Student: The target is a response regulatory domain-containing protein, with this sequence: MYRILIVDDNFENRQLLAEILREIAECDFAANGLEAVNAYNLSIKKNPYNLILLDIEMPGINGLEILKKIRESEKTAGIRLGEGVPIIIVTAYEKRFLEAFNYGCDDYVLKPIDPDILVKKIEQKMRI

The starting minibinder is: NPRLERLERELDALAETMIANGILPGQDSPASRAAVAAFIDLHDEINEERREEHRRERREERGQ

Predicted structure:
């Protein structure tokens, strides 16, 4: 089974995503950027995540800044460009698409989440 | 790495075209879906080329 970090401040959203993925992944949760970066940094040393799902539309939280911080942590840890953890962003607003890729995401899923699309995108990014 | 440089230029050009034409994910048109898919595929290809470059560097280090 894969290890996936779900970054979303809403408990019900985290539970929904974990239920969608329960047959393919063990999911850990982070409700904010500090938790996400700490969980990721710990995972690098021991049991790395195979993918991160990052909701970029958390009220009061800059999700693109979280993405940037994760990529900065990878650089500090000596992880080279292209070798970082796959990150799929979750968003209701498609206009942030190109900005998110500039900050280092690898794919996107639009809200409302289609479970089949989500699973396909996750499996596509993890096979490499 | 000429291949990586070419791929990066292609991605930048595609992004500029998408901006100029207002192409976004979630639009219900075949042209928009194709452009978004092409952008993601090109992004993936760039990351694979970076990984291949890293593999080549490791081989050179062993070959001295």
């Amino acid at each position: 089974m894969y290890r996936i970090l779900i970054v979303d401040d809403n408990f019900e959203n985290r539970q929904l995503l974990a239920e969608i993925l329960r047959e393919i992944a063990e999911c850990d949760f982070a409700a904010n950027g500090l938790e996400a970066v700490n969980a990721y940094n710990l995972s690098i040393k021991k049991n790395p995540y195979n993918l991160i799902l990052l909701d970029i539309e958390m009220p009061g939280i800059n999700g693109l800044e979280i993405l940037k911080k994760i990529r900065e942590s990878e650089k500090t840890a000596g992880i080279r460009l292209g070798e970082g953890v796959p990150i799929i962003i979750v968003t209701a607003y498609e206009k942030r698409f190109l900005e998110a890729f500039n900050y280092g995401c690898d794919d996107y899923v639009l809200k409302p989440i289609d479970p089949d699309i989500l699973v396909k995108k996750i499996e596509q990014k993890m096979r490499i | 790495n000429p291949r990586l440089e070419r791929l990066e230029r292609e991605l930048d050009a595609l992004a500029e075209t998408m901006i100029a034409n207002g192409i976004l994910p979630g639009q219900d048109s075949p042209a928009s879906r194709a452009a978004v898919a092409a952008f993601i595929d090109l992004h993936d290809e760039i990351n694979e080329e970076r990984r291949e470059e890293h593999r080549r560097e490791r081989r050179e280090e062993r070959g001295q």

Tutor: All structures and outcomes here are computed predictions, with no experimental check.

Student: How would you classify the effect of binder changes p.Ile19Glu and p.His54Asn on affinity?

Tutor: Enhancing, as predicted, so this becomes the incumbent. In the binder's second helix, Asn54 keeps histidine's hydrogen bond to target Glu83 and trades one with target Arg80 for one with the Leu81 backbone. In its first helix, Glu19 touches target Leu98, as isoleucine does. The backbone bond may help, but neither change is isolated.

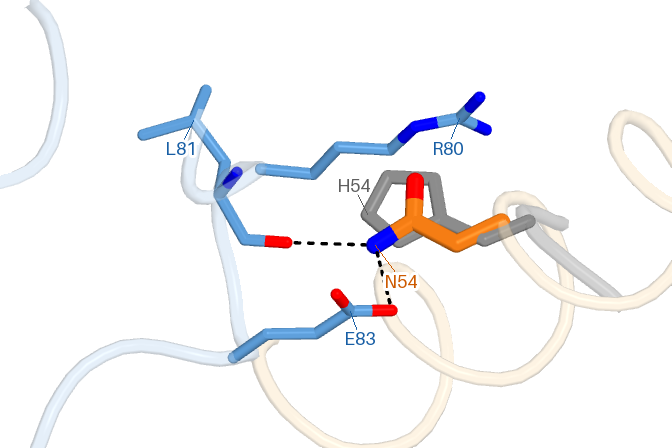
Binder p.His54Asn is shown with the old side chain gray, the new one orange, and target Arg80, Leu81 and Glu83 blue. Here and below, any dashes link polar atoms that lie close in one sampled model; the text goes by what most predictions agree on, which may be fewer bonds.

Student: Do p.Ile40Lys and p.Asn54Arg make the incumbent a better or worse binder?

Tutor: A far worse one, in the prediction. Binder Lys40 gains a salt bridge to target Asp107, but leaves Phe97 and approaches the target's positive Lys125. Binder Arg54 loses asparagine's hydrogen bonds and sits near target Arg80. Repulsion could contribute at either site.

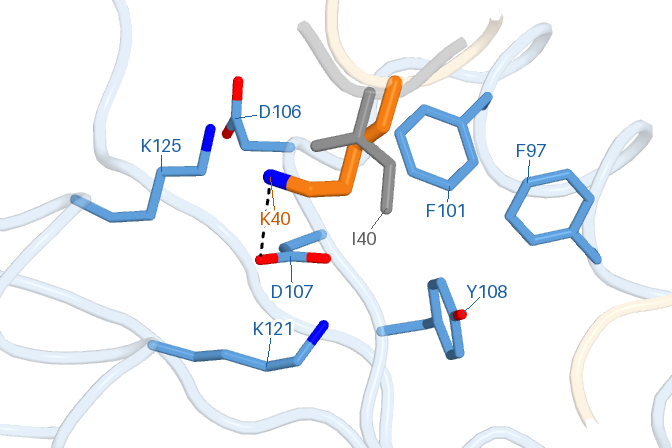
Binder p.Ile40Lys appears with target Phe97, Asp107 and Lys125.

Student: Is the variant with p.Arg33Ile and p.Asn47His affinity-enhancing, affinity-reducing or neutral?

Tutor: It is predicted to be affinity-enhancing, and both changes join the incumbent. Binder position 33 has no lasting target contact with either side chain. Binder His47 hydrogen-bonds to the backbone of target Gly82, whereas asparagine bonds to target Asp106. This trial cannot tell which change is responsible.

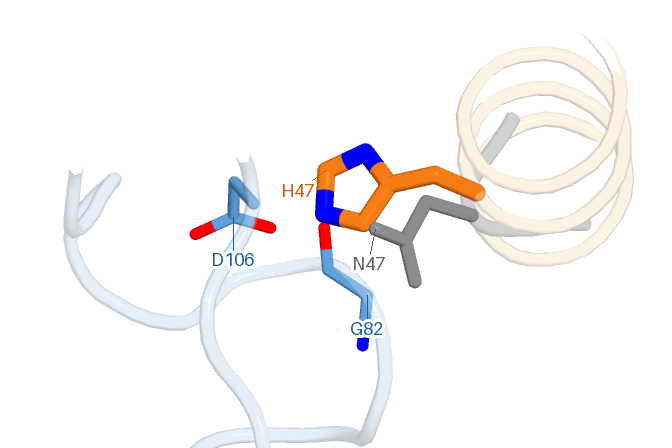
Binder p.Asn47His appears with target Gly82 and Asp106.

Student: What would you expect p.His43Asn to do to binding strength?

Tutor: Probably weaken it. Binder Asn43 still touches target Phe101, but the smaller amide may be a poorer partner for that ring than histidine. One helical turn away, binder His47 also leaves target Gly82 and bonds to Asp106.

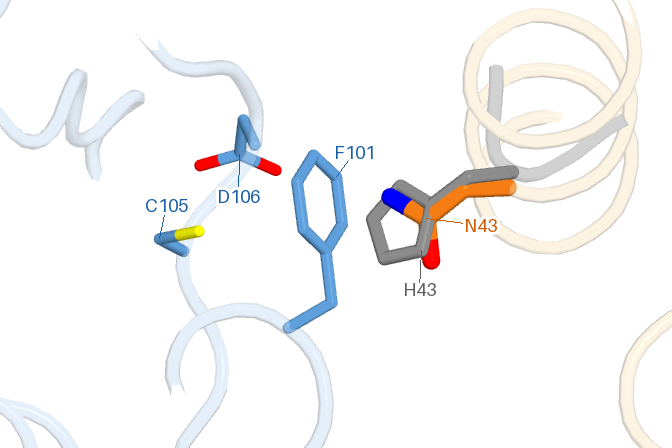
Binder p.His43Asn appears with target Phe101, Cys105 and Asp106.

Student: What happens to binding if we go with p.Arg51Lys?

Tutor: Predicted binding gets much weaker. Binder Arg51 hydrogen-bonds to the backbone of Gly82 in a target loop, which lysine only grazes. Both side chains are positive, so arginine's reach and hydrogen-bonding geometry seem to matter beyond its charge.

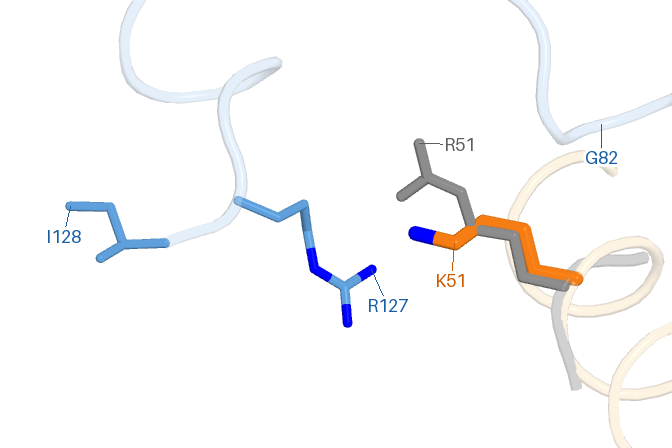
Binder p.Arg51Lys appears with target Gly82, Arg127 and Ile128.

Student: Is the effect of p.Ala15Leu with p.Arg50Ile positive, negative or null?

Tutor: Strongly negative for predicted affinity. Binder Leu15 still meets target Leu98, and binder Ile50 still meets target Leu81. However, binder Met18 and Glu19 lose their contact with Leu98. The bulkier leucine might displace its neighbours, though the contacts leave the cause uncertain.

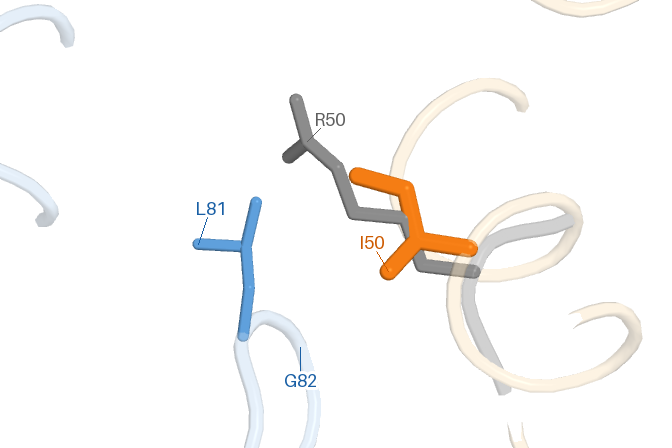
Binder p.Arg50Ile appears with target Leu81 and Gly82.

Student: How would you classify the effect of p.Ile40Lys alone?

Tutor: Highly detrimental to predicted affinity. Binder Ile40 rests against target Phe97 and Asp107. Lysine again forms a salt bridge with Asp107, loses Phe97 and lies near target Lys125. Binder Met18 and Val36 lose Phe97 too. The salt bridge apparently cannot repay the lost hydrophobic contact and the nearby like charge.

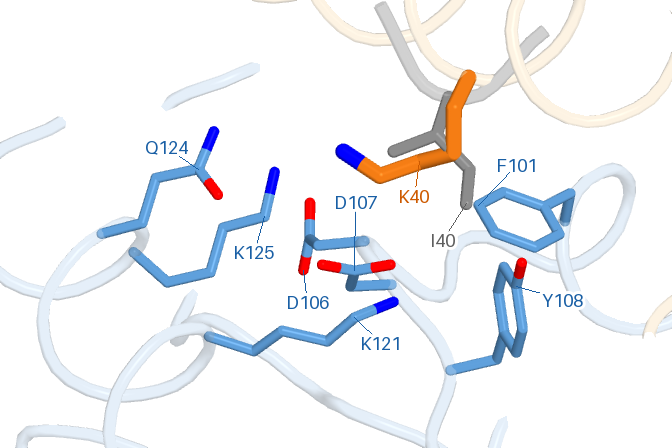
Binder p.Ile40Lys appears with target Phe101, Asp107, Tyr108 and Lys125.

Student: Does p.Arg51Tyr give a better or worse binder?

Tutor: A much worse binder is predicted. Binder Tyr51 only brushes target Gly82 and Glu83, and arginine's backbone hydrogen bond is gone. Tyrosine can donate such a bond, but its rigid ring presumably cannot position the hydroxyl here.

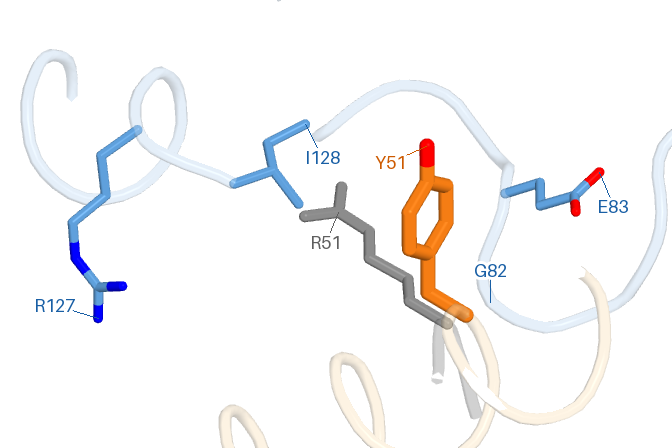
Binder p.Arg51Tyr appears with target Gly82, Glu83 and Arg127.

Student: How would you class the variant carrying p.Asp44Leu and p.Glu61Gln?

Tutor: Sharply affinity-reducing, as computed. Binder Asp44 has a salt bridge to target Lys125 and a hydrogen bond to target Gln124; leucine can make neither. Binder Gln61 gives up glutamate's salt bridge to target Arg80. Leaving these positive groups with fewer partners is a plausible cost, though each change's share is unknown.

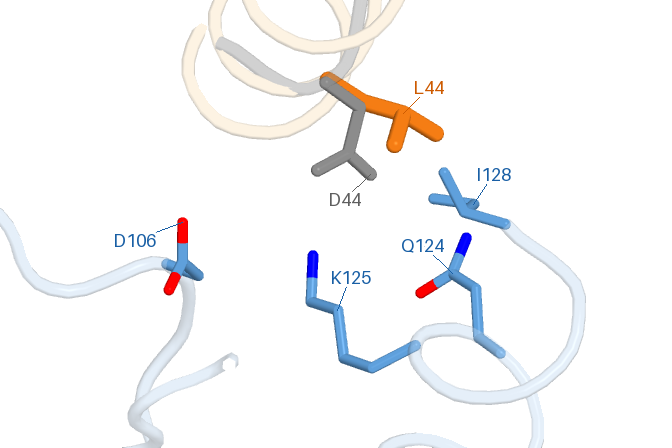
Binder p.Asp44Leu appears with target Gln124, Lys125 and Ile128.

Student: What should p.Leu24Phe with p.Ile40Lys do to binding?

Tutor: I expect them to weaken it greatly. In the binder's loop, Phe24 keeps leucine's contacts with target Glu94 and Lys95 and adds Tyr93. Binder Lys40 again loses target Phe97 and nears Lys125. Since that lysine is damaging alone, we learn only that phenylalanine does not rescue it.

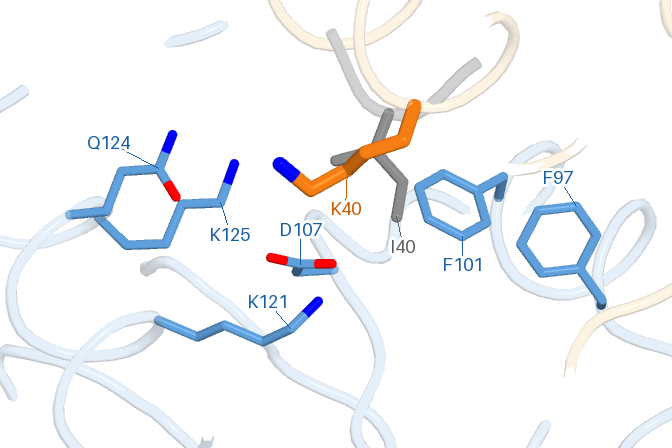
Binder p.Ile40Lys appears with target Phe97, Asp107 and Lys125.

Student: What happens with p.Ile40Val and p.Arg51Thr?

Tutor: Modelled binding gets far weaker. Binder Val40 touches target Tyr108 instead of Phe97 and Asp107, while the short binder Thr51 loses the hydrogen bond to target Gly82. Both losses echo earlier trials, and either could matter.

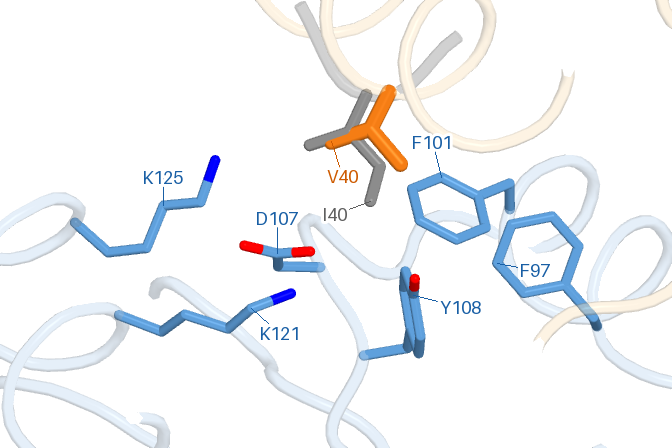
Binder p.Ile40Val appears with target Phe97, Asp107 and Tyr108.

Student: Are p.His43Tyr and p.Asn54Arg together positive, negative or null for affinity?

Tutor: Very negative, in the prediction. Binder Tyr43 stays against target Phe101 and adds hydrogen bonds to the backbones of that residue and Cys105. Binder Arg54, however, loses the bonds to target Leu81 and Glu83 and brings positive charge near Arg80. Binder Arg58 and Glu61 lose their salt bridges as well, so disruption around this target loop may outweigh anything tyrosine adds.

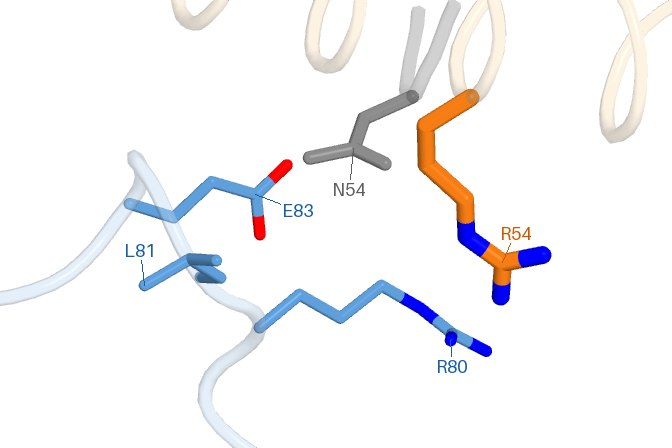
Binder p.Asn54Arg appears with target Arg80, Leu81 and Glu83.

Student: Is p.Phe39Met with p.Glu57Asp enhancing, neutral or detrimental?

Tutor: Severely detrimental to computed affinity. Binder Met39 still reaches target Phe97, Leu98 and Phe101, but may fit that hydrophobic patch less well than an aromatic ring. Binder Asp57, one carbon shorter than glutamate, loses the salt bridge to target Arg80 despite keeping the charge.

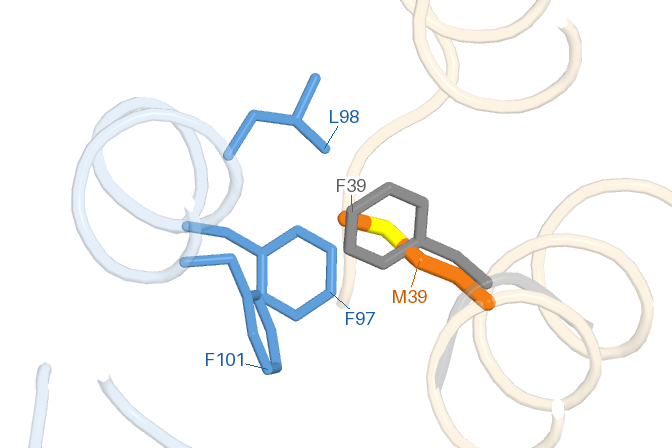
Binder p.Phe39Met appears with target Phe97, Leu98 and Phe101.

Student: Does p.Phe39Met with p.Arg50Lys make the incumbent better or worse?

Tutor: Far worse in predicted binding. Binder Lys50 keeps target Leu81 and adds Gly82, and binder Met39 keeps phenylalanine's partners. Yet binder Ala15 loses target Leu98 and binder Pro25 loses target Leu110, as in the previous trial. That casts suspicion on the shared methionine without isolating it.

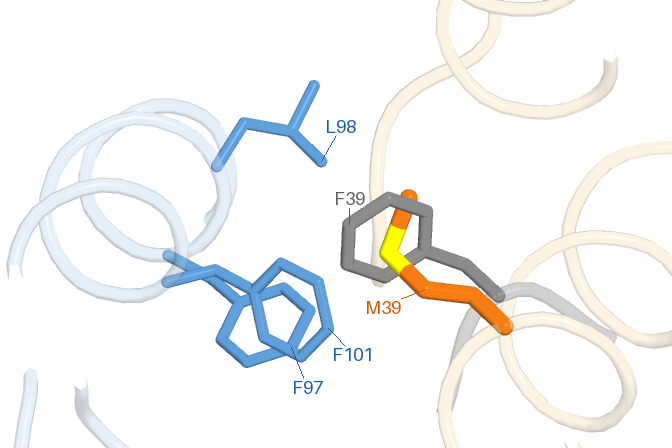
Binder p.Phe39Met is drawn beside target Phe97, Leu98 and Phe101.

Student: How would you classify the variant with p.Met18Gln and p.Arg58Glu?

Tutor: Strongly affinity-reducing, as modelled. Binder Met18 lies against target Phe97 and Leu98, whereas polar glutamine scarcely reaches Leu98. At binder position 58, charge reversal moves the salt bridge from target Glu83 to Arg80, leaving Glu83 as the like-charged neighbour. With one charge pairing exchanged for another, lost hydrophobic contact may be the larger cost.

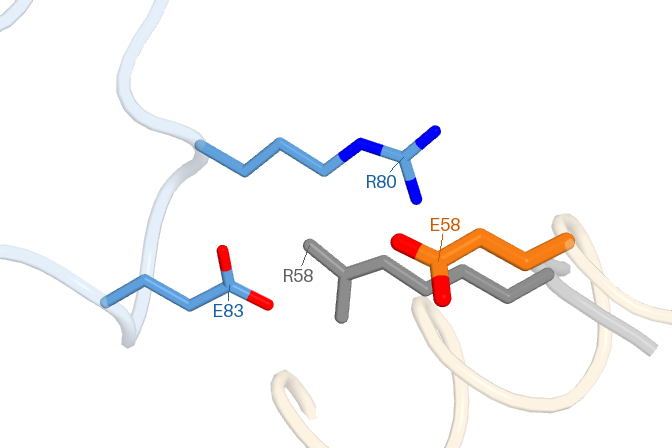
Binder p.Arg58Glu appears with target Arg80 and Glu83.

Student: What do you expect p.Leu24Arg and p.Ile40Met to do to binding?

Tutor: Probably weaken it. Binder Arg24 loses target Lys95 and only skims Glu94. Binder Met40 touches target Phe101, Asp107 and Tyr108 but leaves Phe97. Isoleucine's branched shape may therefore matter alongside its hydrophobicity, although the loop change could also explain the decline.

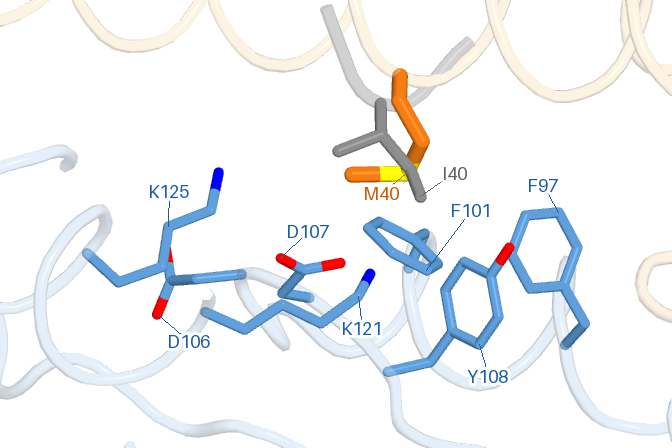
Binder p.Ile40Met appears with target Phe97, Phe101, Asp107 and Tyr108.

Student: What happens if we go with p.Pro25Ala and p.His43Leu?

Tutor: Predicted binding becomes much weaker. Binder Pro25 nestles against target Glu94, Phe97, Tyr108 and Leu110, while alanine holds no consistent contact. Binder Leu43 keeps target Phe101 and adds Asp106. Losing proline's contacts and loop rigidity is a likely cost, but leucine may contribute.

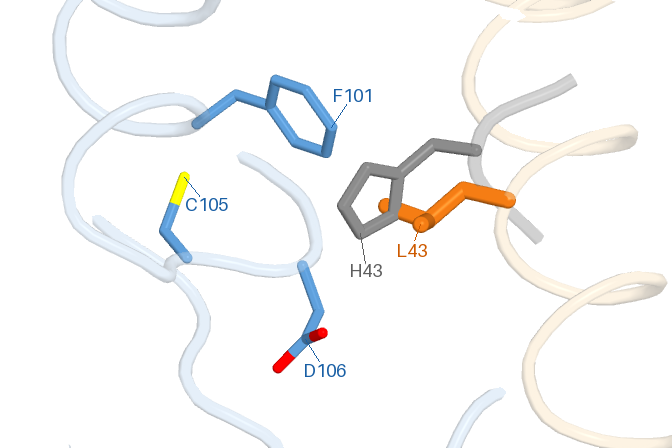
Binder p.His43Leu appears with target Phe101, Cys105 and Asp106.

Student: Is the effect of p.His47Gln on affinity positive, negative or null?

Tutor: Positive, in the prediction, making this the incumbent. Binder Gln47 loses histidine's hydrogen bond to target Gly82 and makes only glancing contact with Gly82 and Asp106, so its own contacts do not explain the gain. The benefit may be indirect: binder His43 now bonds to the backbone of target Cys105, and binder Arg51 settles against target Gly82.

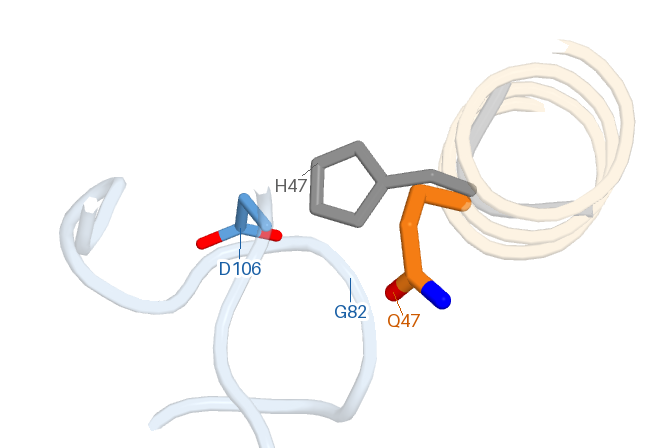
Binder p.His47Gln appears with target Gly82 and Asp106.

Student: Which design is best overall?

Tutor: This incumbent, which differs from the start by p.Ile19Glu, p.Arg33Ile, p.Asn47Gln and p.His54Asn. Its interface is confidently modelled, and it is predicted to bind far better than the starting design. Its sequence is: NPRLERLERELDALAETMEANGILPGQDSPASIAAVAAFIDLHDEIQEERREENRRERREERGQ

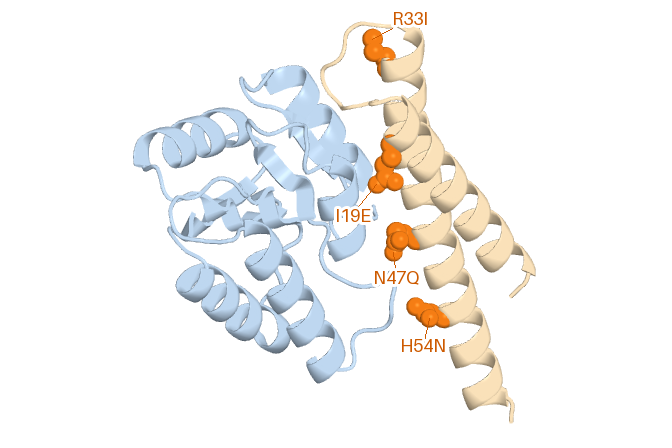
The final complex shows the target in pale blue and the binder in pale orange, with side chains that differ from the start as orange spheres.

Student: What does this target want from a binder?

Tutor: The predictions favor hydrophobic cover over target Phe97, Leu98 and Phe101, supplied by the binder's aromatic Phe39, branched Ile40, Met18, Val36 and small Ala15, with His43 beside them. The binder's loop residues Leu24 and Pro25 extend that surface.

Along the target loop from Arg80 to Glu83, they favor backbone hydrogen bonds from binder Arg51 and Asn54, with glutamine nearby at binder position 47. They also favor keeping acidic partners for the target's positive groups: binder Asp44 for target Lys125, and binder Glu57 and Glu61 for target Arg80.

Single changes support the preferences at binder positions 40, 43, 47 and 51; the rest depend on paired changes or contacts alone. The predictions argue against adding positive charge beside target Lys125 or Arg80, giving up contact with target Phe97, and assuming that a similar side chain, such as lysine for binder Arg51, preserves a precise hydrogen bond.